Side-chain preferences of a minibinder against a DUF3237 domain-containing protein

An arginine projects from a strand of the target, bringing a positive charge to a sheet surface rich in methionine and threonine. The target is a DUF3237 domain-containing protein from Sphingomonadales, and the sequence used may be a single domain of it. The binder is a 79-residue minibinder with three helices. All structures and binding outcomes here are computed predictions, not laboratory measurements.

Target: MMMMDFSTQDMPSPDLEEAFRVTLVFGATADVGRLATGGARTVRPVTGGRIDGARLRGMIVSGSETSLTRLDGVTTAELSYLIQTEDGAIVRMTGMGVTSDCRRADDQSFDGMRMTIMFEVDEQSSHAWLATRAFIAERPRDSDTSIIMQIV

Starting binder: HSFFQRHFRRLLRAARRYVRRFEQRGEASEPPSSSQQRFIDIALDILQMFIDIAFDFDDFDDFDDLRDIADALRELRNQ

Folding the sequences together gives this model.
């Protein structure tokens, strides 16, 4: 049997490719307040928006961002959005985000939220490729727009 | 919590792939490109958040090297 040494095959290091831009319309912010379990809770409902990319365009139907700000000033967030695509499919977009105050940031060139992103969609949909790819995102402070990038 | 675990599994796999290829190829002589640097920075912020909350994932083998991967990425960022 001929032995092939796959260790010599050049597989490129991971890189980033822009996939989508998501623009959100937020409803009224709800301040839950300081929790007995720690941190300050804030919820921002999402009442509209868009997702735009080369392979998918759609509207944000509904969603929320549920944030917790720790005593050290780091904010984490859970993101959940419902998307209706132009061709009528329903796609669920979820994420986990982190941001910090400017005094703690390890990368001082960026100020905003950084996120993991996942998509759920019917397995027979033309959009099913979303569910098998890895995505991360950035949303600058004071922006309503997130840049979603595929890790390739 | 399966929601959190699914999100971090994919990112950790990508970060693991990056670190492994760097170690296998002996690429210490070439710095990351600007897009690779962006990946490292974003991944570190997110993985550090996951490390801070990882006590809830005590039966999940996919995360046993999380701190080691974050440390390796941090070393690469400082080059």
């Amino acid at each position: 049997m001929m032995m092939m040494d796959f260790s010599t095959q050049d597989m490129p290091s991971p890189d980033l490719e822009e996939a989508f831009r998501v623009t959100l319309v937020f409803g009224a912010t709800a301040d839950v307040g300081r929790l007995a379990t720690g941190g300050a809770r804030t919820v921002r409902p999402v009442t509209g928006g868009r997702i735009d990319g080369a392979r998918l365009r759609g509207m944000i139907v509904s969603g929320s961002e549920t944030s917790l700000t720790r005593l050290d000033g780091v904010t984490t967030a859970e993101l959940s959005y419902l998307i209706q695509t132009e061709d009528g499919a329903i796609v669920r977009m979820t994420g986990m985000g982190v941001t910090s105050d400017c005094r703690r940031a390890d990368d001082q060139s960026f100020d905003g939220m950084r996120m993991t992103i996942m998509f759920e969609v019917d397995e027979q949909s033309s959009h099913a490729w979303l569910a098998t790819r890895a995505f991360i995102a950035e949303r600058p402070r004071d922006s309503d727009t997130s840049i979603i990038m595929q890790i390739v | 919590h399966s929601f959190f675990q699914r999100h971090f599994r994919r990112l950790l796999r990508a970060a693991r792939r990056y670190v492994r290829r760097f170690e296998q190829r002996g690429e210490a002589s070439e710095p990351p490109s600007s897009s690779q640097q962006r990946f490292i920075d974003i991944a570190l912020d997110i993985l550090q958040m996951f490390i801070d909350i990882a006590f809830d994932f005590d039966d999940f083998d996919d995360f046993d090297d999380l701190r080691d991967i974050a440390d390796a990425l941090r070393e690469l960022r400082n080059q």

The binder's first helix runs from target T94 and M96 across M118 to I151 and P14. Its second passes D15, L16, E138, the arginine R114 and V98, while the third reaches D106. Each candidate is built on, and compared with, the best design so far, called the reference. Mutations are always in the binder.

Q36→R/I46→A makes predicted binding far weaker. In the reference, binder Q36 rests against target D15, and I46 lies on the strand formed by R114, M115 and T116. The candidate has no reliable bound arrangement, so its contacts cannot be read. Alanine would remove much of the nonpolar surface covering that strand, but the change at 36 may also contribute.

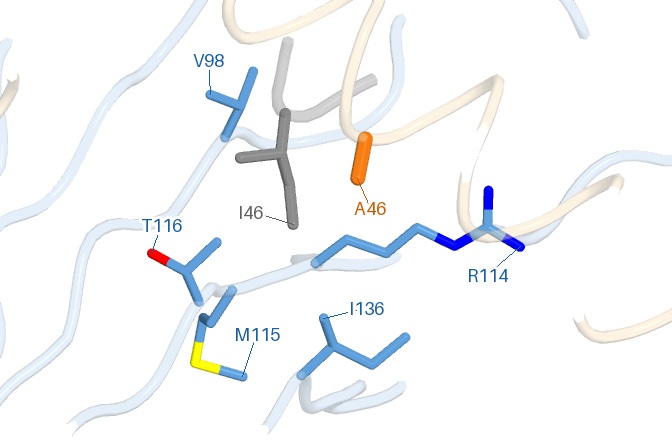
I46→A is shown near target R114, M115 and T116, with the old side chain gray, the new one orange and target residues blue. Throughout, dashed lines are the polar contacts of just the one model drawn; a bond that most other predictions lack is treated as absent in the text.

R6→L/R38→K is predicted to be tolerated, and the reference stands. Leucine at 6 touches target M118 as arginine did. Lysine at 38 keeps the contacts with target L16 and M149 and the salt bridge to E138, although its charge comes close to R114. Either basic residue seems able to offer a hydrocarbon stem to the nonpolar pair and a positive tip to the glutamate.

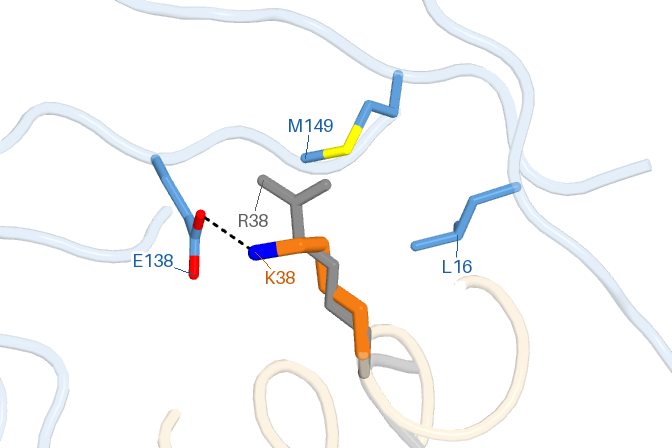
R38→K is shown with target L16, E138 and M149.

With F4→L/S35→Q, predicted binding is essentially unchanged. Leucine takes over the phenylalanine's contact with target M96, suggesting that an aromatic ring is unnecessary there. Glutamine at 35 gives up the serine's hydrogen bond to target D15 and only grazes D15 and L16. Nearby, binder R21 replaces R17 against target P14 and the backbone of V152.

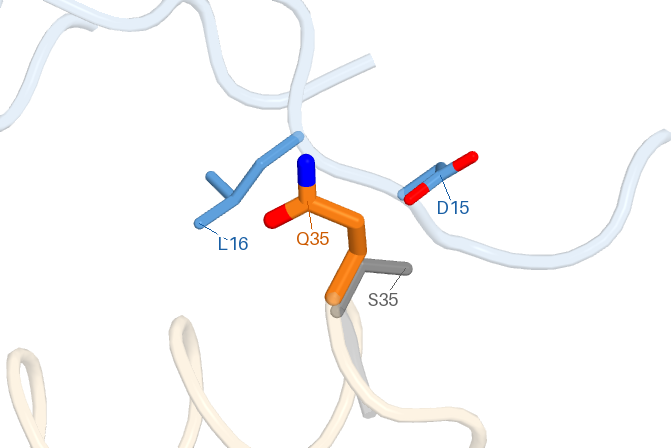
S35→Q is shown with target D15 and L16.

D45→H is neither a better nor a poorer predicted binder. The aspartate forms a salt bridge with target R114 but also sits near the negative D106. Histidine loses both the attraction and the repulsion, lies against V98, S100 and R114, and hydrogen-bonds to S100 and the T99 backbone. The two sets of interactions appear to be of similar value.

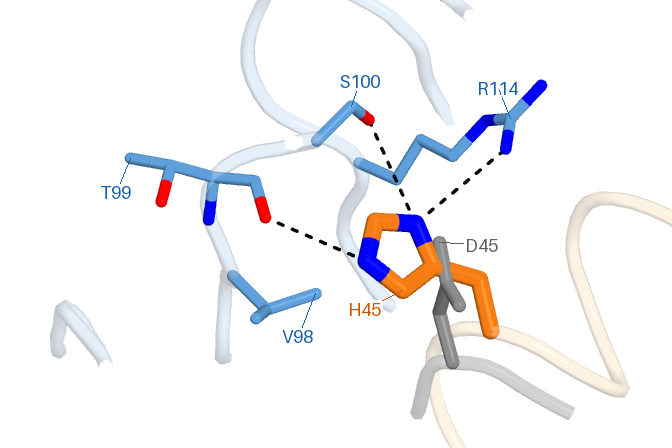
D45→H is shown with target V98, T99, S100 and R114.

R6→E also leaves predicted binding about where it was. Despite the reversed charge, glutamate still rests on target M118, which suggests that the stem of this side chain matters more than its tip. Elsewhere, the salt bridge between binder R77 and target D106 disappears at no evident cost.

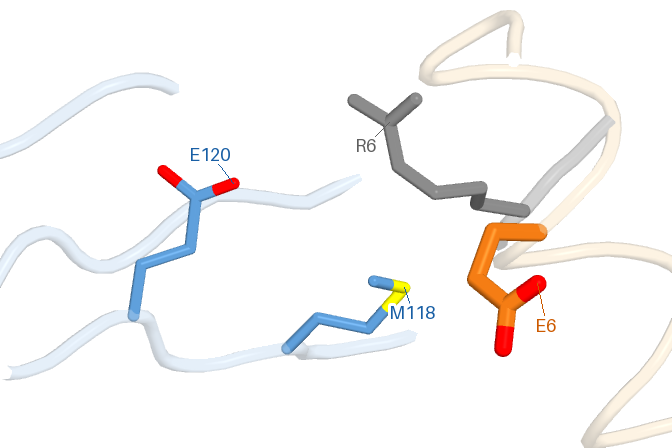
R6→E is shown with target M118 and E120.

F3→G/R77→W gives a poorer predicted binder and is dropped. Binder F3 covers target T94 and M96, whereas glycine leaves them and scarcely reaches M118. Tryptophan at 77 loses the pairing with target D106 and only brushes R104. Because the previous candidate sheds that salt bridge harmlessly, the missing ring and glycine's low helix propensity are plausible causes, though neither mutation is tested alone.

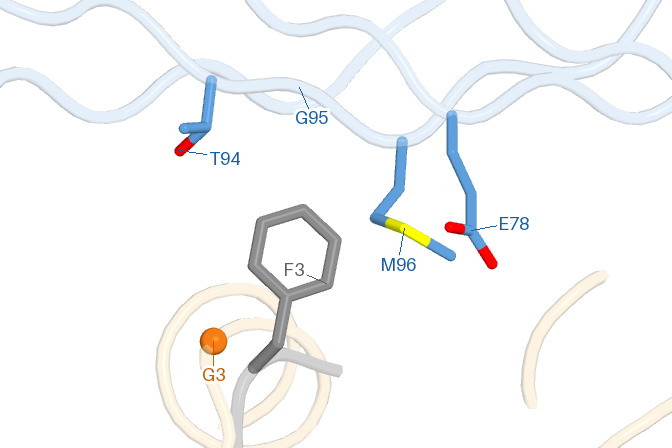
F3→G is shown with target E78, T94, G95 and M96.

F3→Y/M49→E is predicted to be tolerated, without advantage. Tyrosine makes only glancing contact with target R92 and M96. Binder M49 spans target T76, M96, G97 and V98, but glutamate turns toward V74, keeps V98 and forms a salt bridge with R70. Binder F50 takes up T76 and M96, and binder R6 pairs with target E120, which may compensate for the lost packing.

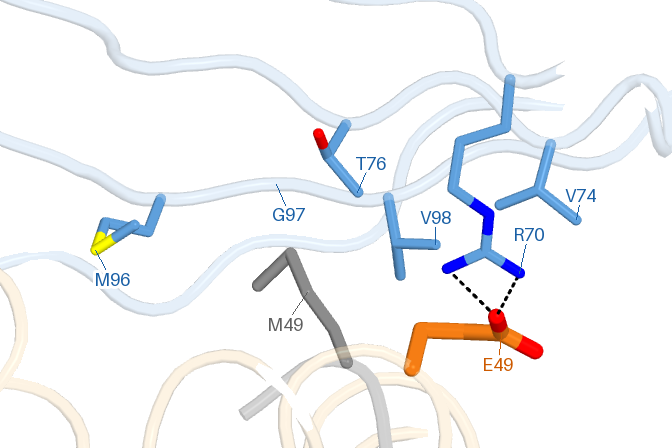
M49→E is shown with target R70, V74, T76, M96, G97 and V98.

S35→K has no appreciable effect on predicted binding. Lysine lies against target D15 without the serine's hydrogen bond, and forms no salt bridge despite its complementary charge. Binder R17 again lets go of target P14 and V152. Together with the glutamine variant, this suggests that the serine's hydrogen bond is dispensable.

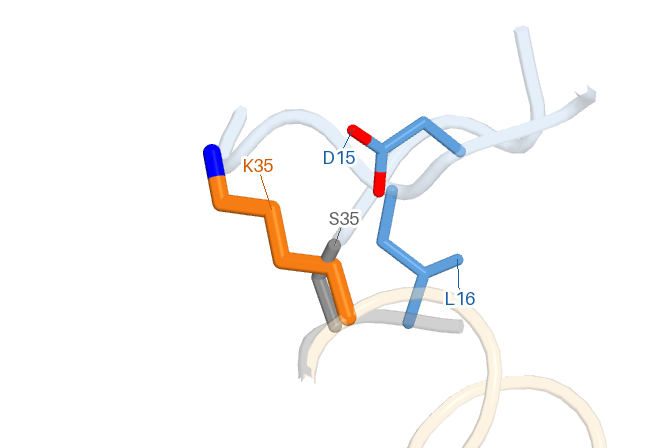
S35→K is shown with target D15 and L16.

For D52→E/R77→K, predicted binding is much the same as for the reference. The longer acid at 52 switches its salt bridge from target R70 to R104. Lysine at 77 leaves target D106 and makes only faint contact with D107 and Q108. Neither original charge pair seems essential, as is common for solvent-exposed pairs.

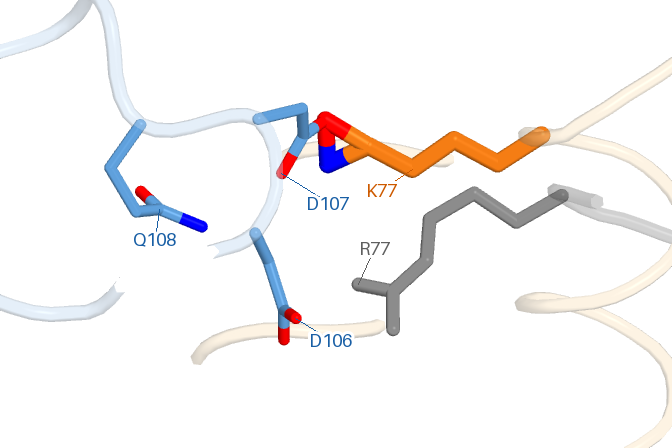
R77→K is shown with target D106, D107 and Q108.

F8→V/I46→F is predicted to be damaging and is not kept. Binder F8 has only a marginal contact with target M96, and valine has no lasting one. Phenylalanine at 46 retains target R114, M115 and T116 and extends to M96 and V98, while binder M49 loses G97. The broader contact brings no net benefit. The ring may crowd the helix against the sheet, or the smaller residue at 8 may weaken the binder's own packing.

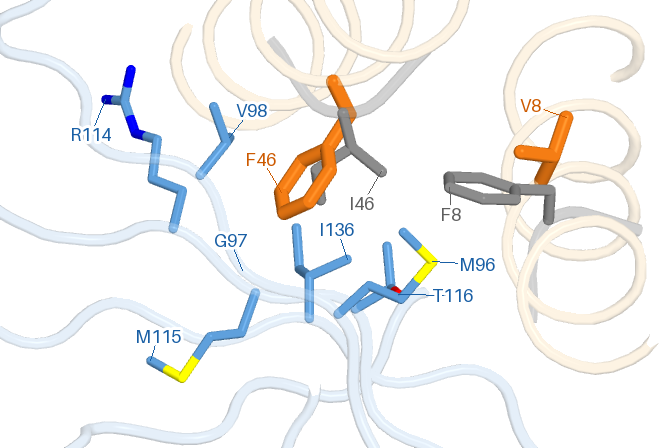
I46→F and F8→V are shown with target M96, V98, R114, M115 and T116.

R10→F is predicted to be neutral, so arginine stays. It hydrogen-bonds to the backbone of target A131 and R133, while phenylalanine lies against M118, R133 and A134. Farther along the helix, binder A14 loses target I151, and R21 replaces R17 at P14. Nonpolar contact appears to substitute roughly evenly for the hydrogen bonds.

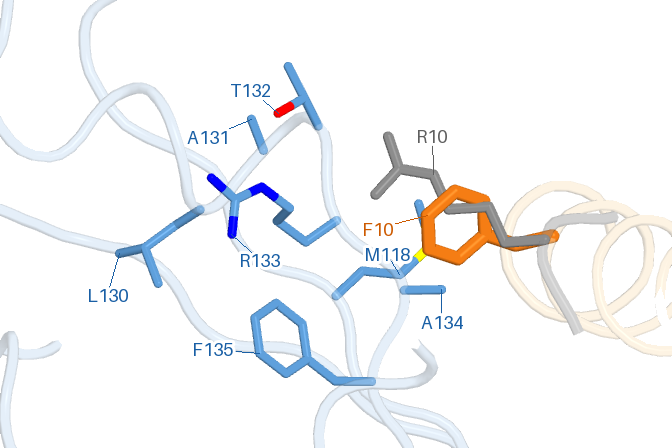
R10→F is shown with target M118, A131, R133 and A134.

R10→F/R77→E weakens predicted binding and is discarded. Phenylalanine now touches only target M118, and glutamate at 77 has no persistent contact with the target. Since R10→F alone is neutral, the added glutamate is implicated, at least in this combination. Losing the D106 salt bridge is harmless in other candidates, so a likelier explanation is a negative charge near target D106 and D107, although the contacts do not show this directly.

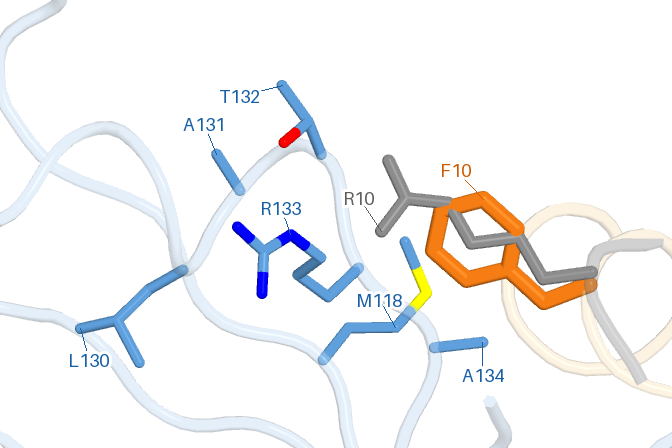
R10→F is shown with target M118 and the stretch from L130 to A134.

I42→K on its own produces a far poorer predicted binder. The isoleucine sits among target R114, I136 and E138. Lysine keeps these neighbors, adds M149 and even forms a salt bridge with E138. The probable penalty is for moving a charge out of water into a sheltered position beside nonpolar I136 and positive R114, a cost that the salt bridge does not repay.

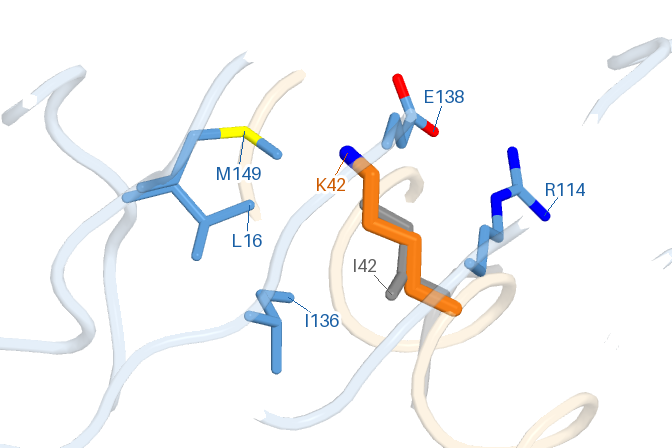
I42→K is shown with target R114, I136, E138 and M149.

With H7→M/D52→L, predicted binding is stronger, and this candidate becomes the reference. Binder H7 hydrogen-bonds to target T94 and T116 within a largely nonpolar patch. Methionine gives up those bonds but still covers G95, M96, T116, I117 and M118. Leucine at 52 rests against target R70 in place of the salt bridge, and binder F3 gains M118 and E120. Both mutations replace a polar group with one that is cheaper to bury, which may explain the gain, but their shares cannot be separated.

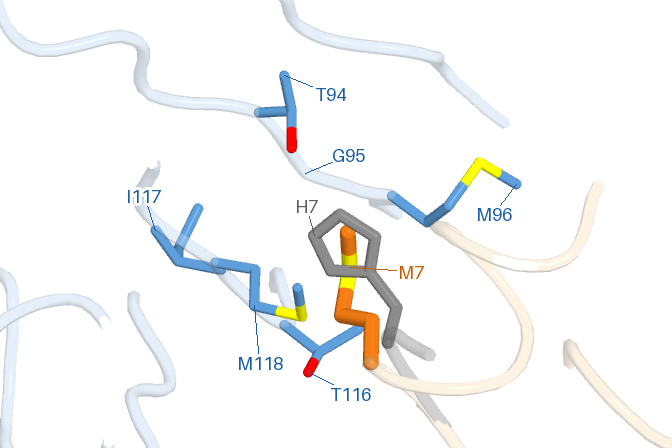
H7→M is shown with target T94, G95, M96, T116, I117 and M118.

R21→M/I46→M is a poorer predicted binder than the new reference and is set aside. Binder R21 hydrogen-bonds to the backbone of target Q9 and M11. Methionine cannot do so and keeps only a contact with S13. At 46, methionine touches the same R114, M115 and T116 as isoleucine, while binder F3 loses its recently gained contacts. The missing hydrogen bonds or a more flexible side chain at 46 could each be responsible.

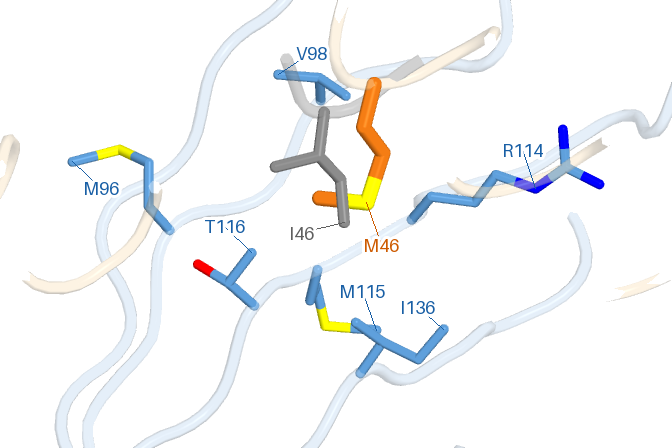
I46→M is shown with target R114, M115, T116 and I136.

R6→I/L52→I is predicted to be tolerated but is not adopted. Isoleucine at 6 keeps target M118, as every residue tried there does. Isoleucine at 52 lies against target R70 much as leucine does, and binder F3 shifts from T94 to R92. Neither position appears sensitive to the exact shape of its side chain.

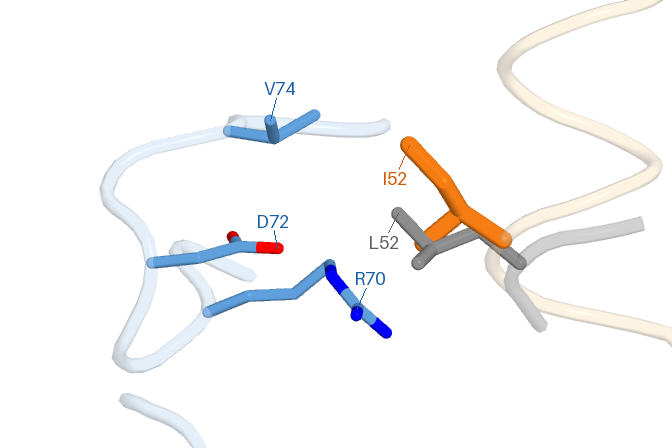
L52→I is shown with target R70, D72 and V74.

F4→M/I42→V makes little difference to predicted binding, and the reference is retained. Methionine at 4 stays on target M96, and valine at 42 keeps R114, I136 and E138. The contrast with lysine suggests that position 42 can spare a carbon atom as long as it stays nonpolar.

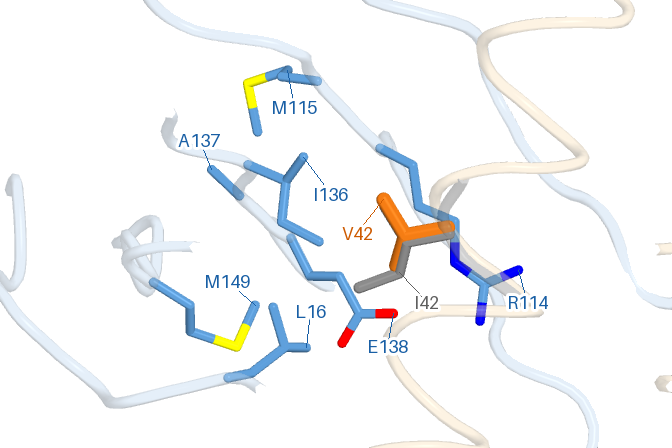
I42→V is shown with target R114, I136 and E138.

Q36→L/F39→K is predicted to be severely damaging. In the reference, binder Q36 contacts target D15, including through a backbone hydrogen bond, and F39 covers L16 and I151. No dependable complex emerges for the candidate. Lysine is a poor chemical match for a leucine and an isoleucine, making position 39 the natural suspect. However, Q36 is mutated in both candidates that lack a reliable complex, so it may matter too.

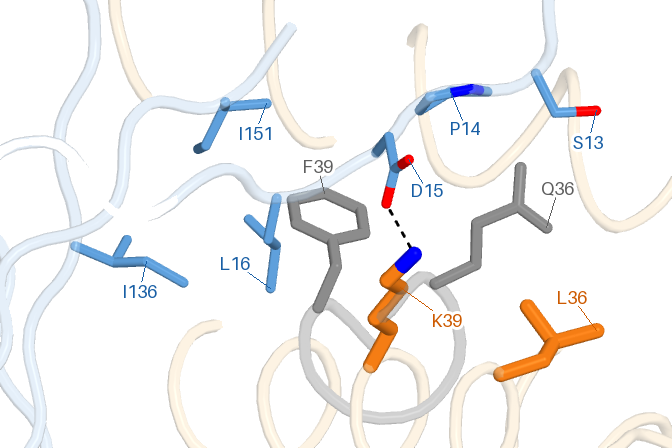
F39→K and Q36→L are shown with target P14, D15, L16 and I151.

Y18→W is predicted to be advantageous and is carried forward. Tyrosine lies against target S13 and P14. Tryptophan keeps P14, extends to D15 and I151, and hydrogen-bonds to the D15 backbone. Binder R21 also settles on target P14 and bonds to the P12 backbone, while F3 and R6 lose M118. The gain belongs to this single mutation, probably because the larger indole bridges the loop and the neighboring strands while supplying a hydrogen-bond donor.

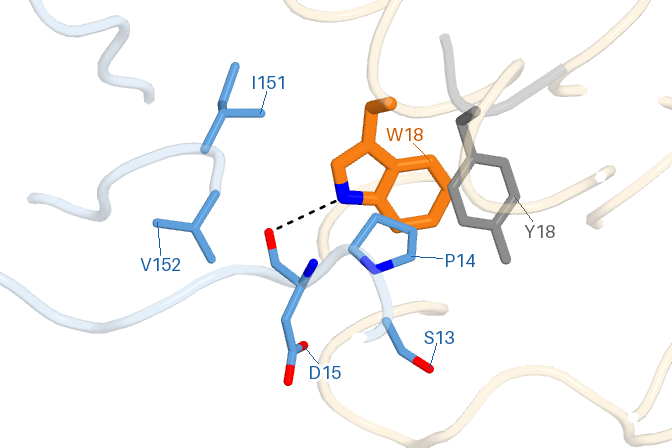
Y18→W is shown with target S13, P14, D15 and I151.

The best design overall carries H7→M/Y18→W/D52→L. Its predicted binding is far stronger than that of the starting binder, and its interface is modelled with confidence.

Final binder: HSFFQRMFRRLLRAARRWVRRFEQRGEASEPPSSSQQRFIDIALDILQMFILIAFDFDDFDDFDDLRDIADALRELRNQ

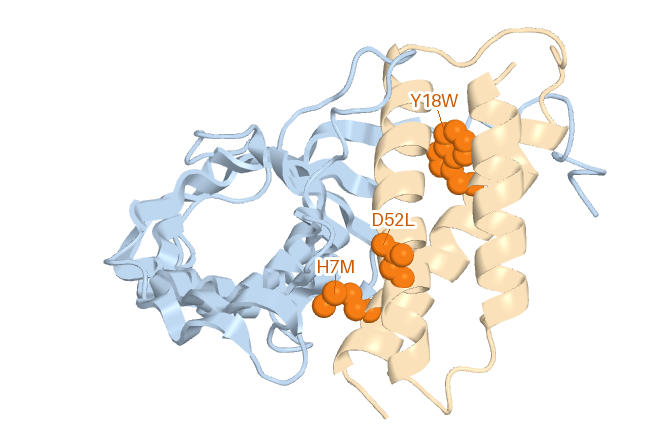
The final complex is shown with the target pale blue, the binder pale orange and the side chains that differ from the start as orange spheres.

The predictions favor a nonpolar core laid across the target's sheet. Binder position 42, over target R114, I136 and E138, suits isoleucine or valine. Isoleucine at 46, over R114 to T116, and phenylalanine at 39, over L16 and I151, are best retained, although every replacement there comes with a second mutation. Methionine at 7, between target M96 and M118, is favored together with leucine or isoleucine at 52, and a large nonpolar residue at 4 covers M96. The clearest individual gain is tryptophan at 18, against target P14, D15 and I151.

Around this core, the predictions support a basic residue at 38 facing target E138, and give reason for caution in changing F3, R21 or Q36. Positions 6, 10, 35, 45 and 49 accept quite different chemistry, and individual salt bridges seem to count for little. The changes to avoid are a charge at 42 and, less certainly, a charge at 39, a resized side chain at 46, glycine at 3 and an acid at 77 near the target's aspartates.